# Mutations at an antibody Fv interface with an XRE family regulator

## The starting design

The starting design was an antibody Fv modelled across the helices and adjoining loops of an XRE family transcriptional regulator from Planctomycetota. All structures and binding outcomes were computational estimates, and none was measured.

Target: MDNMNLTQSLKAAAKRSGLSMLAISKATGLNYQTVHGFLKGERDIALSSAVKLADVLDLELRPKASKASKAAGTSKKGGR

Starting design: VH: EVQLLESGGGLVQPGGSLRLSCAASGFGVSDARMSWVRQAPGKGLEWVSAITRLLGNTYYADSVKGRFTISRDNSKNTLYLQMNSLRAEDTAVYYCAKLTSDDDYWGQGTLVTVSS VL: DIQMTQSPSSLSASVGDRVTITCRASQSIDRALNWYQQKPGKAPKLLIYAADSLESGVPSRFSGSGSGTDFTLTISSLQPEDFATYYCQQTYDPEKFTFGQGTKVEIK

In silico complex, binder last:
Amino acid sequence: MDNMNLTQSLKAAAKRSGLSMLAISKATGLNYQTVHGFLKGERDIALSSAVKLADVLDLELRPKASKASKAAGTSKKGGR
Amino acid sequence: EVQLLESGGGLVQPGGSLRLSCAASGFGVSDARMSWVRQAPGKGLEWVSAITRLLGNTYYADSVKGRFTISRDNSKNTLYLQMNSLRAEDTAVYYCAKLTSDDDYWGQGTLVTVSS
Amino acid sequence: DIQMTQSPSSLSASVGDRVTITCRASQSIDRALNWYQQKPGKAPKLLIYAADSLESGVPSRFSGSGSGTDFTLTISSLQPEDFATYYCQQTYDPEKFTFGQGTKVEIK
Repeated sequence: MDNMNLTQSLKAAAKRSGLSMLAISKATGLNYQTVHGFLKGERDIALSSAVKLADVLDLELRPKASKASKAAGTSKKGGR
Repeated sequence: EVQLLESGGGLVQPGGSLRLSCAASGFGVSDARMSWVRQAPGKGLEWVSAITRLLGNTYYADSVKGRFTISRDNSKNTLYLQMNSLRAEDTAVYYCAKLTSDDDYWGQGTLVTVSS
Repeated sequence: DIQMTQSPSSLSASVGDRVTITCRASQSIDRALNWYQQKPGKAPKLLIYAADSLESGVPSRFSGSGSGTDFTLTISSLQPEDFATYYCQQTYDPEKFTFGQGTKVEIK
């Protein structure tokens, strides 16, 4: 798995969700400092934590040209 | 490119069962959160059920919990909604939806009518 | 469960009018709120995500605002194609994505 693509995708999904980092922490059950450090780019996270984030943030992880792409205008999004 | 096509709707008596199918193309049903949303004739949208992408957790509205089961079959690229113990209030158009951080796609719906 | 209450339930307006629809959540949902448009016989279409972000391909006359519990969808100059029912949806609770009851906008 390309860690750069997954990290960028998770950050973008977090932004598009409209959730605060605290809300993400509660929804995933992950420690707030873990969520904060990861989303601010200060540290990596375990794969099991990334899975929880991806499921809460509704991240689609299939290969496609626009996945790590431009602004929100190239894909539809919403926390779902 | 992404298409969702619901089928399996119809007329069924109260207490009966029906299985809805949602055939997906342009993506794999296990690549995204998938949801069922229904709309009774002349009424608003009601979220029914979802299955998460990676963990496969399933969630249900209280009105259907214990009676409906969401599932997916990757070999057929199809999402299902098994509906048991159907009631008149389950009468609705049922939409299949791909709801992700990148995009939202909806099928055209399939009508389920629960009537004596 | 998070209850979403829309106001008004219906309204009539003329082409060119400014239309405002509100949505209230029973608890704070941050900015995790979508607005959908649904025309008769069609599936819903996403207009706004994260409370105020315009979905690609949606005309700029649509805008959203709010955070916490109170949210607004505005159509700055109503067009004939905007005759539809509008729904808000909370996405704060990843287990249950509940909708408001809808607001029907009719053209006079």

Numbering is sequential along each chain, and binder residues are marked heavy or light. The heavy chain covered an acidic stretch, with heavy T52, L54 and L55 gathered around target D55, and heavy R33 and K98 forming salt bridges with target D58 and E60, respectively. The light chain lay along target R16, the G18–S20 loop, A23 and A27. Each step was compared with the parent, the best design at that point.

## The acidic stretch and the G18–S20 loop

Step 1, heavy R53L, scored above the starting design and became the parent. The arginine had packed against target L61, whereas the leucine touched both L61 and D55. The pose shifted, giving heavy D31 a backbone hydrogen bond with target L61. A compact nonpolar side chain apparently suited this site despite the nearby acids.

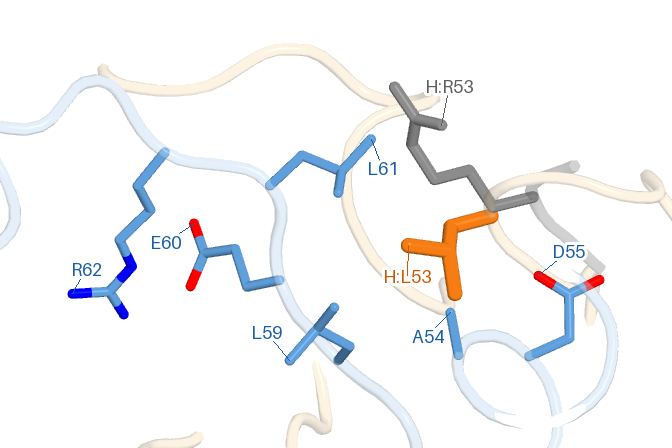
Heavy R53L is shown near target D55 and L61, with the old side chain gray, the new one orange and target residues blue. Only one of the repeated predictions is pictured each time, with dashes for its possible hydrogen bonds; the text follows the consensus of the predictions, so the two can differ.

In step 2, heavy T100G + light D30N was expected to hurt binding greatly and was dropped. Heavy T100 had rested against target E60, and light D30 had hydrogen-bonded to target S20. The variant could not be placed reliably, so contacts offered no explanation.

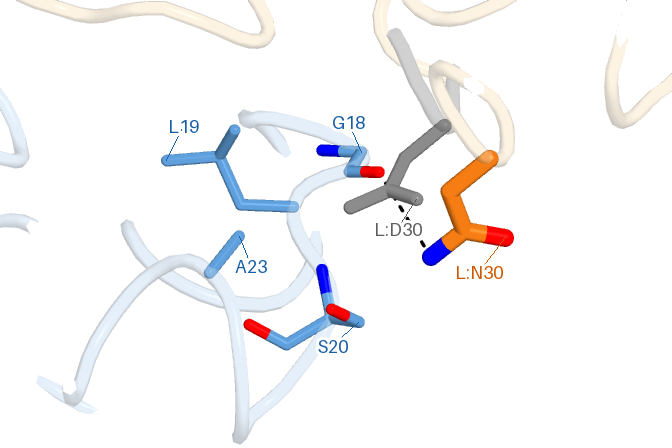
Light D30N is shown with target G18, L19 and S20.

Step 3, heavy L55Y, scored far below the parent. The leucine had lain against target V51, K52 and D55, with a backbone hydrogen bond to D55. No dependable pose emerged for the tyrosine, whose ring may have been too bulky for this helix face.

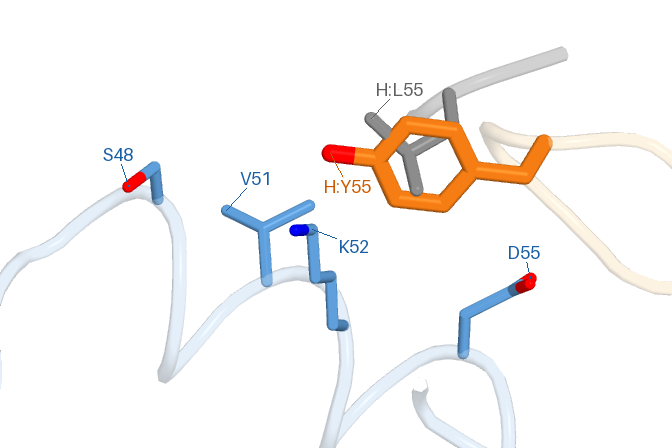
Heavy L55Y is shown beside target V51, K52 and D55.

With heavy L99R + S101Q in step 4, the modelled interaction got stronger, and both mutations were kept. In a shifted pose, the glutamine retained the serine's contacts with target A13 and D58, added packing on L59 and E60, and gained hydrogen bonds to R16 and the E60 backbone. Heavy L99 had only grazed target D58, while the arginine sat near the like-charged target R16. The glutamine's reach was a plausible benefit, but the two effects were not separated.

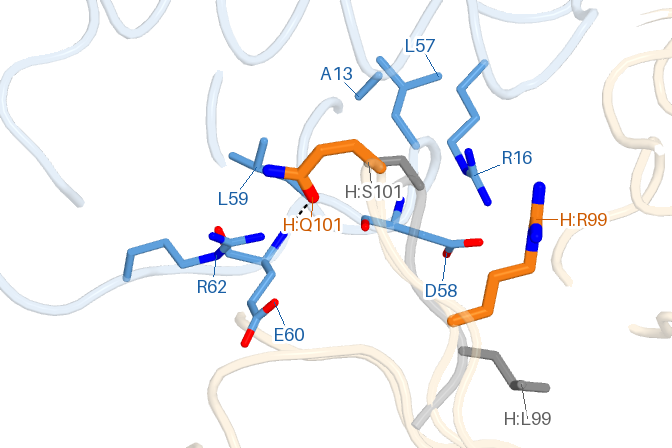
Heavy L99R + S101Q is shown with target A13, R16, D58, L59 and E60.

Step 5, light D30M + R31N, was expected to reduce affinity sharply. Light N31 preserved the arginine's contacts with target G18, but the methionine lost the aspartate's hydrogen bonds to target S20. The binder also moved, pulling heavy D31 and L53 off target L61. This suggested that the target loop favored a polar partner at light position 30.

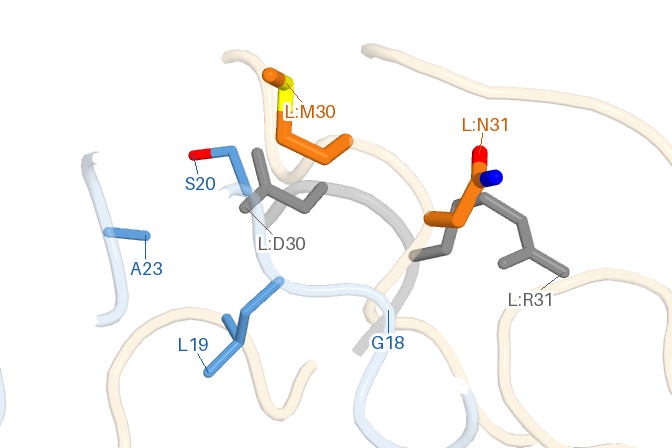
Light D30M + R31N is shown along target G18, L19 and S20.

## Heavy CDR-H2 and the light-chain aromatics

Step 6 introduced heavy L55F + light Y49S, giving a design expected to be a weaker binder. The phenylalanine still packed on the target helix but lacked the leucine's backbone hydrogen bond to target D55. The serine scarcely reached target R16, against which the tyrosine had rested. Either loss could have contributed, and the parent was retained.

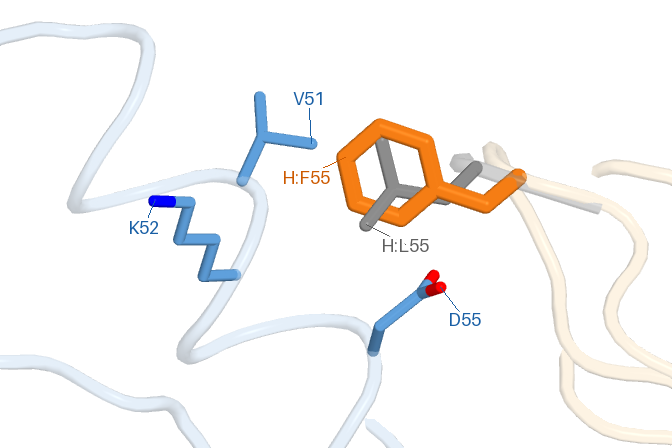
Heavy L55F is shown beside target V51, K52 and D55.

Heavy L54F + light F97N, step 7, scored about level with the parent and was not adopted. Heavy F54 kept the leucine's contacts with target V51, D55 and L61 and added A54, while light N97 gave up a marginal contact with target D58. Heavy position 54 thus seemed to have room for a ring.

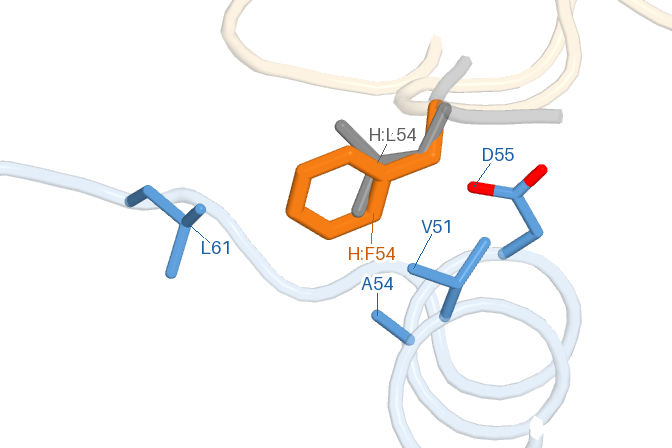
Heavy L54F is shown with target V51, A54, D55 and L61.

In step 8, light D30N + Y92E was expected to enhance affinity and was carried forward. Light position 30 switched its hydrogen bonds from target S20 to the backbone of G18 and L19. The glutamate lost the tyrosine's packing on target L19, kept A23 and took over the bonds to S20. The pose shifted, and heavy D31 exchanged target L61 for a salt bridge with R62. Because asparagine can donate hydrogen bonds and glutamate accepts them, the pair may have satisfied the loop more fully.

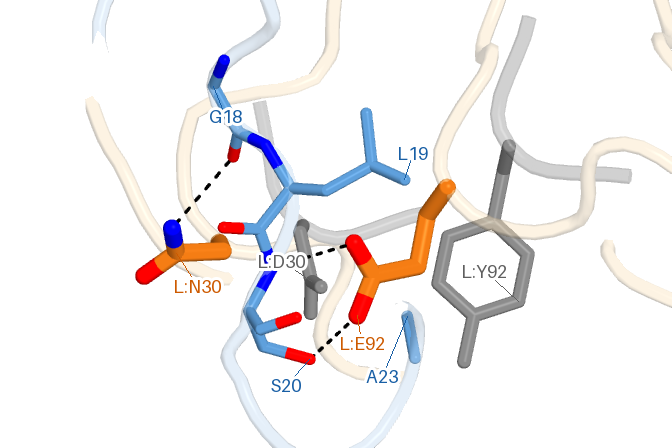
Light D30N + Y92E is shown with target G18, L19, S20 and A23.

## The heavy-chain loops

Step 9, heavy D104E, left the modelled interaction essentially unchanged and was not kept. The aspartate had no stable target contact, and the longer glutamate merely brushed target R80.

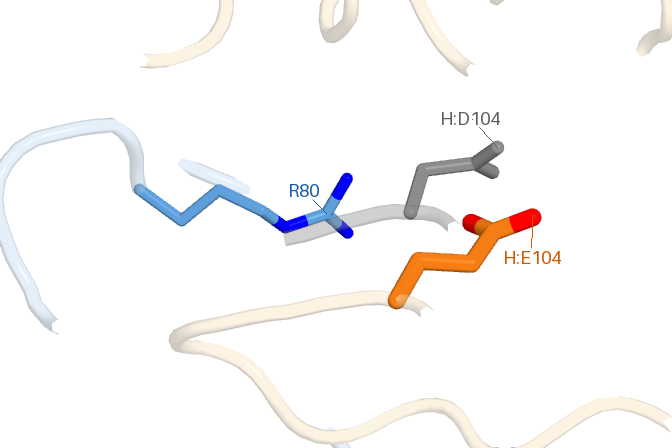
Heavy D104E is shown with target R80.

Heavy R33K + L54R scored below the parent in step 10. The lysine maintained the salt bridge with target D58. Heavy R54 gained one with target D55 but lost the leucine's packing on V51, A54 and D55. An added charge pair may not have repaid that packing, although the lysine could also have contributed.

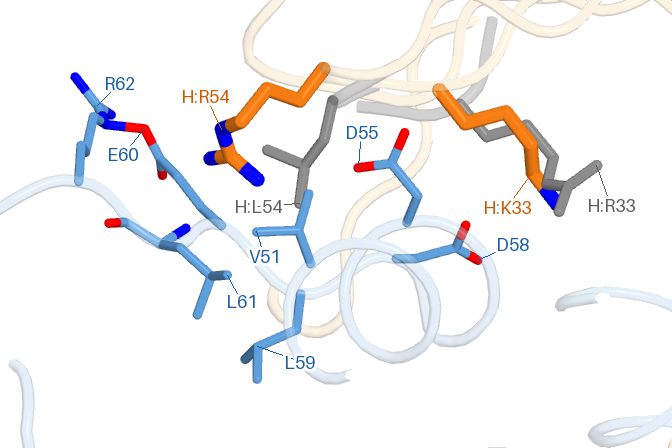
Heavy R33K + L54R is shown with target V51, D55, D58 and L61.

With heavy R99N in step 11, the modelled interaction got much weaker. In this parent, the arginine formed a salt bridge with target D58, which the shorter, neutral asparagine hardly reached. The pose moved, heavy Q101 lost its backbone bond to target D58, and heavy D31 lost its bridge to target R62. The arginine therefore appeared to anchor the surrounding contacts.

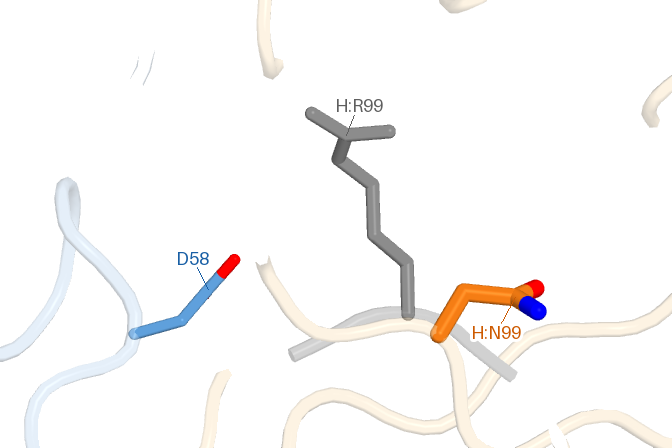
Heavy R99N is shown with target D58.

Step 12, the reversion heavy L53R, was expected to reduce affinity greatly. The arginine gained a hydrogen bond to the target L61 backbone but lost the leucine's packing on D55 and D58. The salt bridge from heavy R99 to target D58 also disappeared. As in step 1, fit seemed to matter more here than complementary charge.

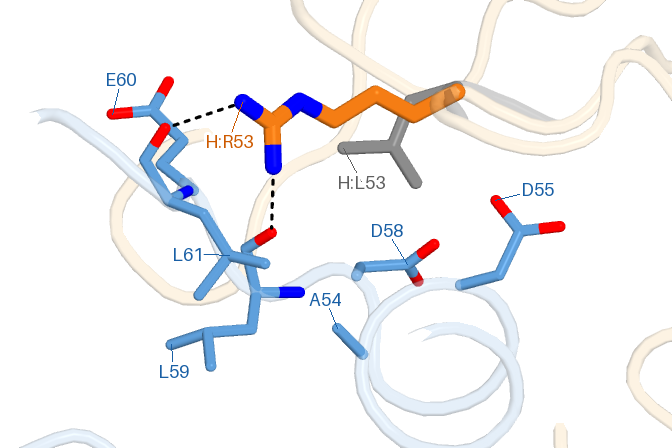
Heavy L53R is shown with target D55, D58, E60 and L61.

## Light CDR-L1 and CDR-L2

Light N30Q, step 13, scored far below the parent. The glutamine still touched target S20 but lost the asparagine's hydrogen bonds to the G18 and L19 backbone. One extra methylene probably carried the same amide out of position.

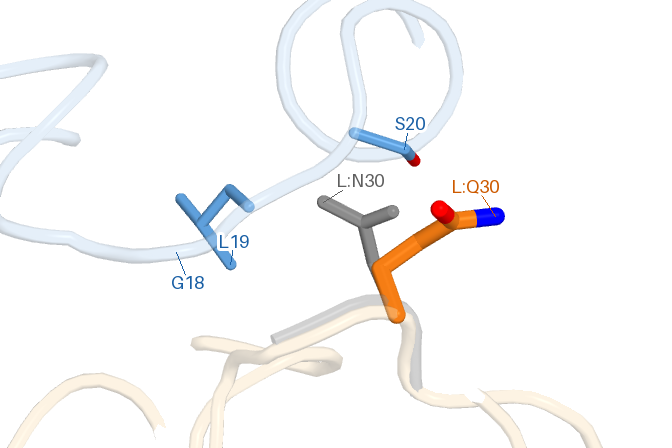
Light N30Q is shown along target G18, L19 and S20.

In step 14, light A50Q produced a design expected to be a much weaker binder. The alanine had only skimmed target R16, S17 and G18. The glutamine packed on target R16 and bonded to the K15 backbone, while light Y49 lost its hydrogen bond to target R16. The larger residue may have disturbed an arrangement worth more than its new contacts.

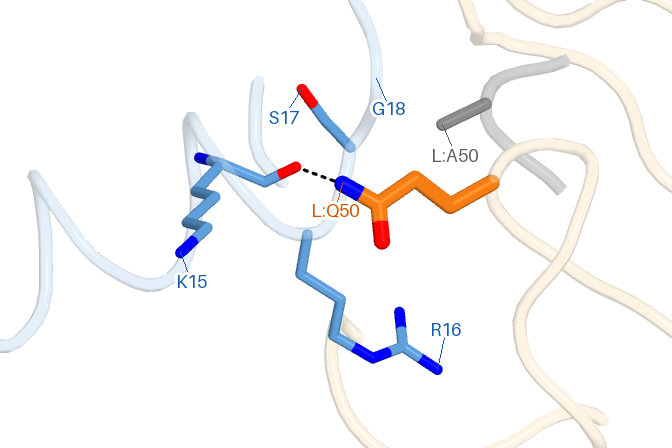
Light A50Q is shown with target K15, R16, S17 and G18.

## The periphery of heavy CDR-H3

Step 15, heavy T100G + D104E, was expected neither to help nor to hurt appreciably, and the parent stood. Heavy position 100 grazed target D58 before and after, and heavy position 104 still lacked a stable contact. The pose shifted and light Y49 lost its hydrogen bond to target R16, so that loss alone was unlikely to explain step 14. Both mutations from step 2 had now been tolerated in other combinations, suggesting that their effects depended on context.

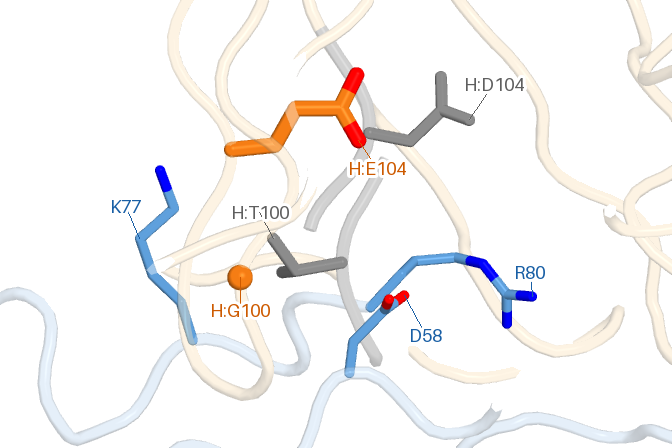
Heavy T100G + D104E is shown with target D58, K77 and R80.

## The final design and the target's preferences

The best design came from step 8 and carried heavy R53L + L99R + S101Q and light D30N + Y92E. It scored far above the starting design, and its interface was predicted with confidence.

Final design: VH: EVQLLESGGGLVQPGGSLRLSCAASGFGVSDARMSWVRQAPGKGLEWVSAITLLLGNTYYADSVKGRFTISRDNSKNTLYLQMNSLRAEDTAVYYCAKRTQDDDYWGQGTLVTVSS VL: DIQMTQSPSSLSASVGDRVTITCRASQSINRALNWYQQKPGKAPKLLIYAADSLESGVPSRFSGSGSGTDFTLTISSLQPEDFATYYCQQTEDPEKFTFGQGTKVEIK

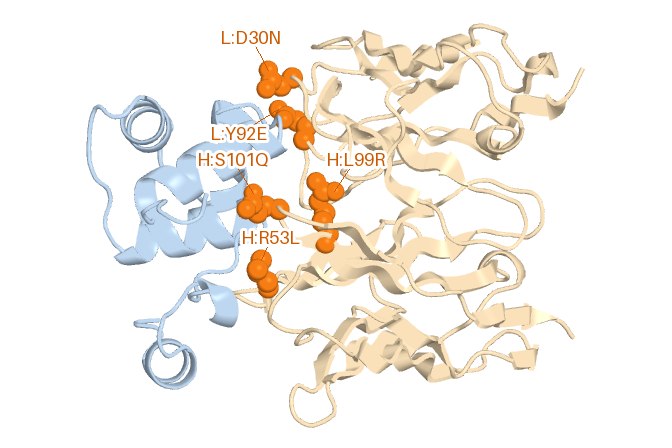
The final complex is shown with the target pale blue, the binder pale orange and side chains that differ from the start as orange spheres.

On the heavy chain, the predictions favored nonpolar packing along target V51–L61, supplied by leucines at heavy positions 53 to 55, with phenylalanine apparently tolerated at 54. Positive charge was favored where it reached target D58, as heavy R33 and R99 did. Heavy Q101 lay against target A13 and L59, and heavy D31 paired with target R62.

On the light chain, the predictions favored precisely placed polar groups against target G18–S20, namely a short amide at light position 30 together with glutamate at 92. Near target R16, they favored a small residue at light position 50 beside light Y49.

The predictions argued against arginine at heavy 53, tyrosine at heavy 55, asparagine at heavy 99 and glutamine at light 30 or 50. Arginine at heavy 54, phenylalanine at heavy 55 and methionine at light 30 also looked unfavorable, although each was tried only alongside another mutation.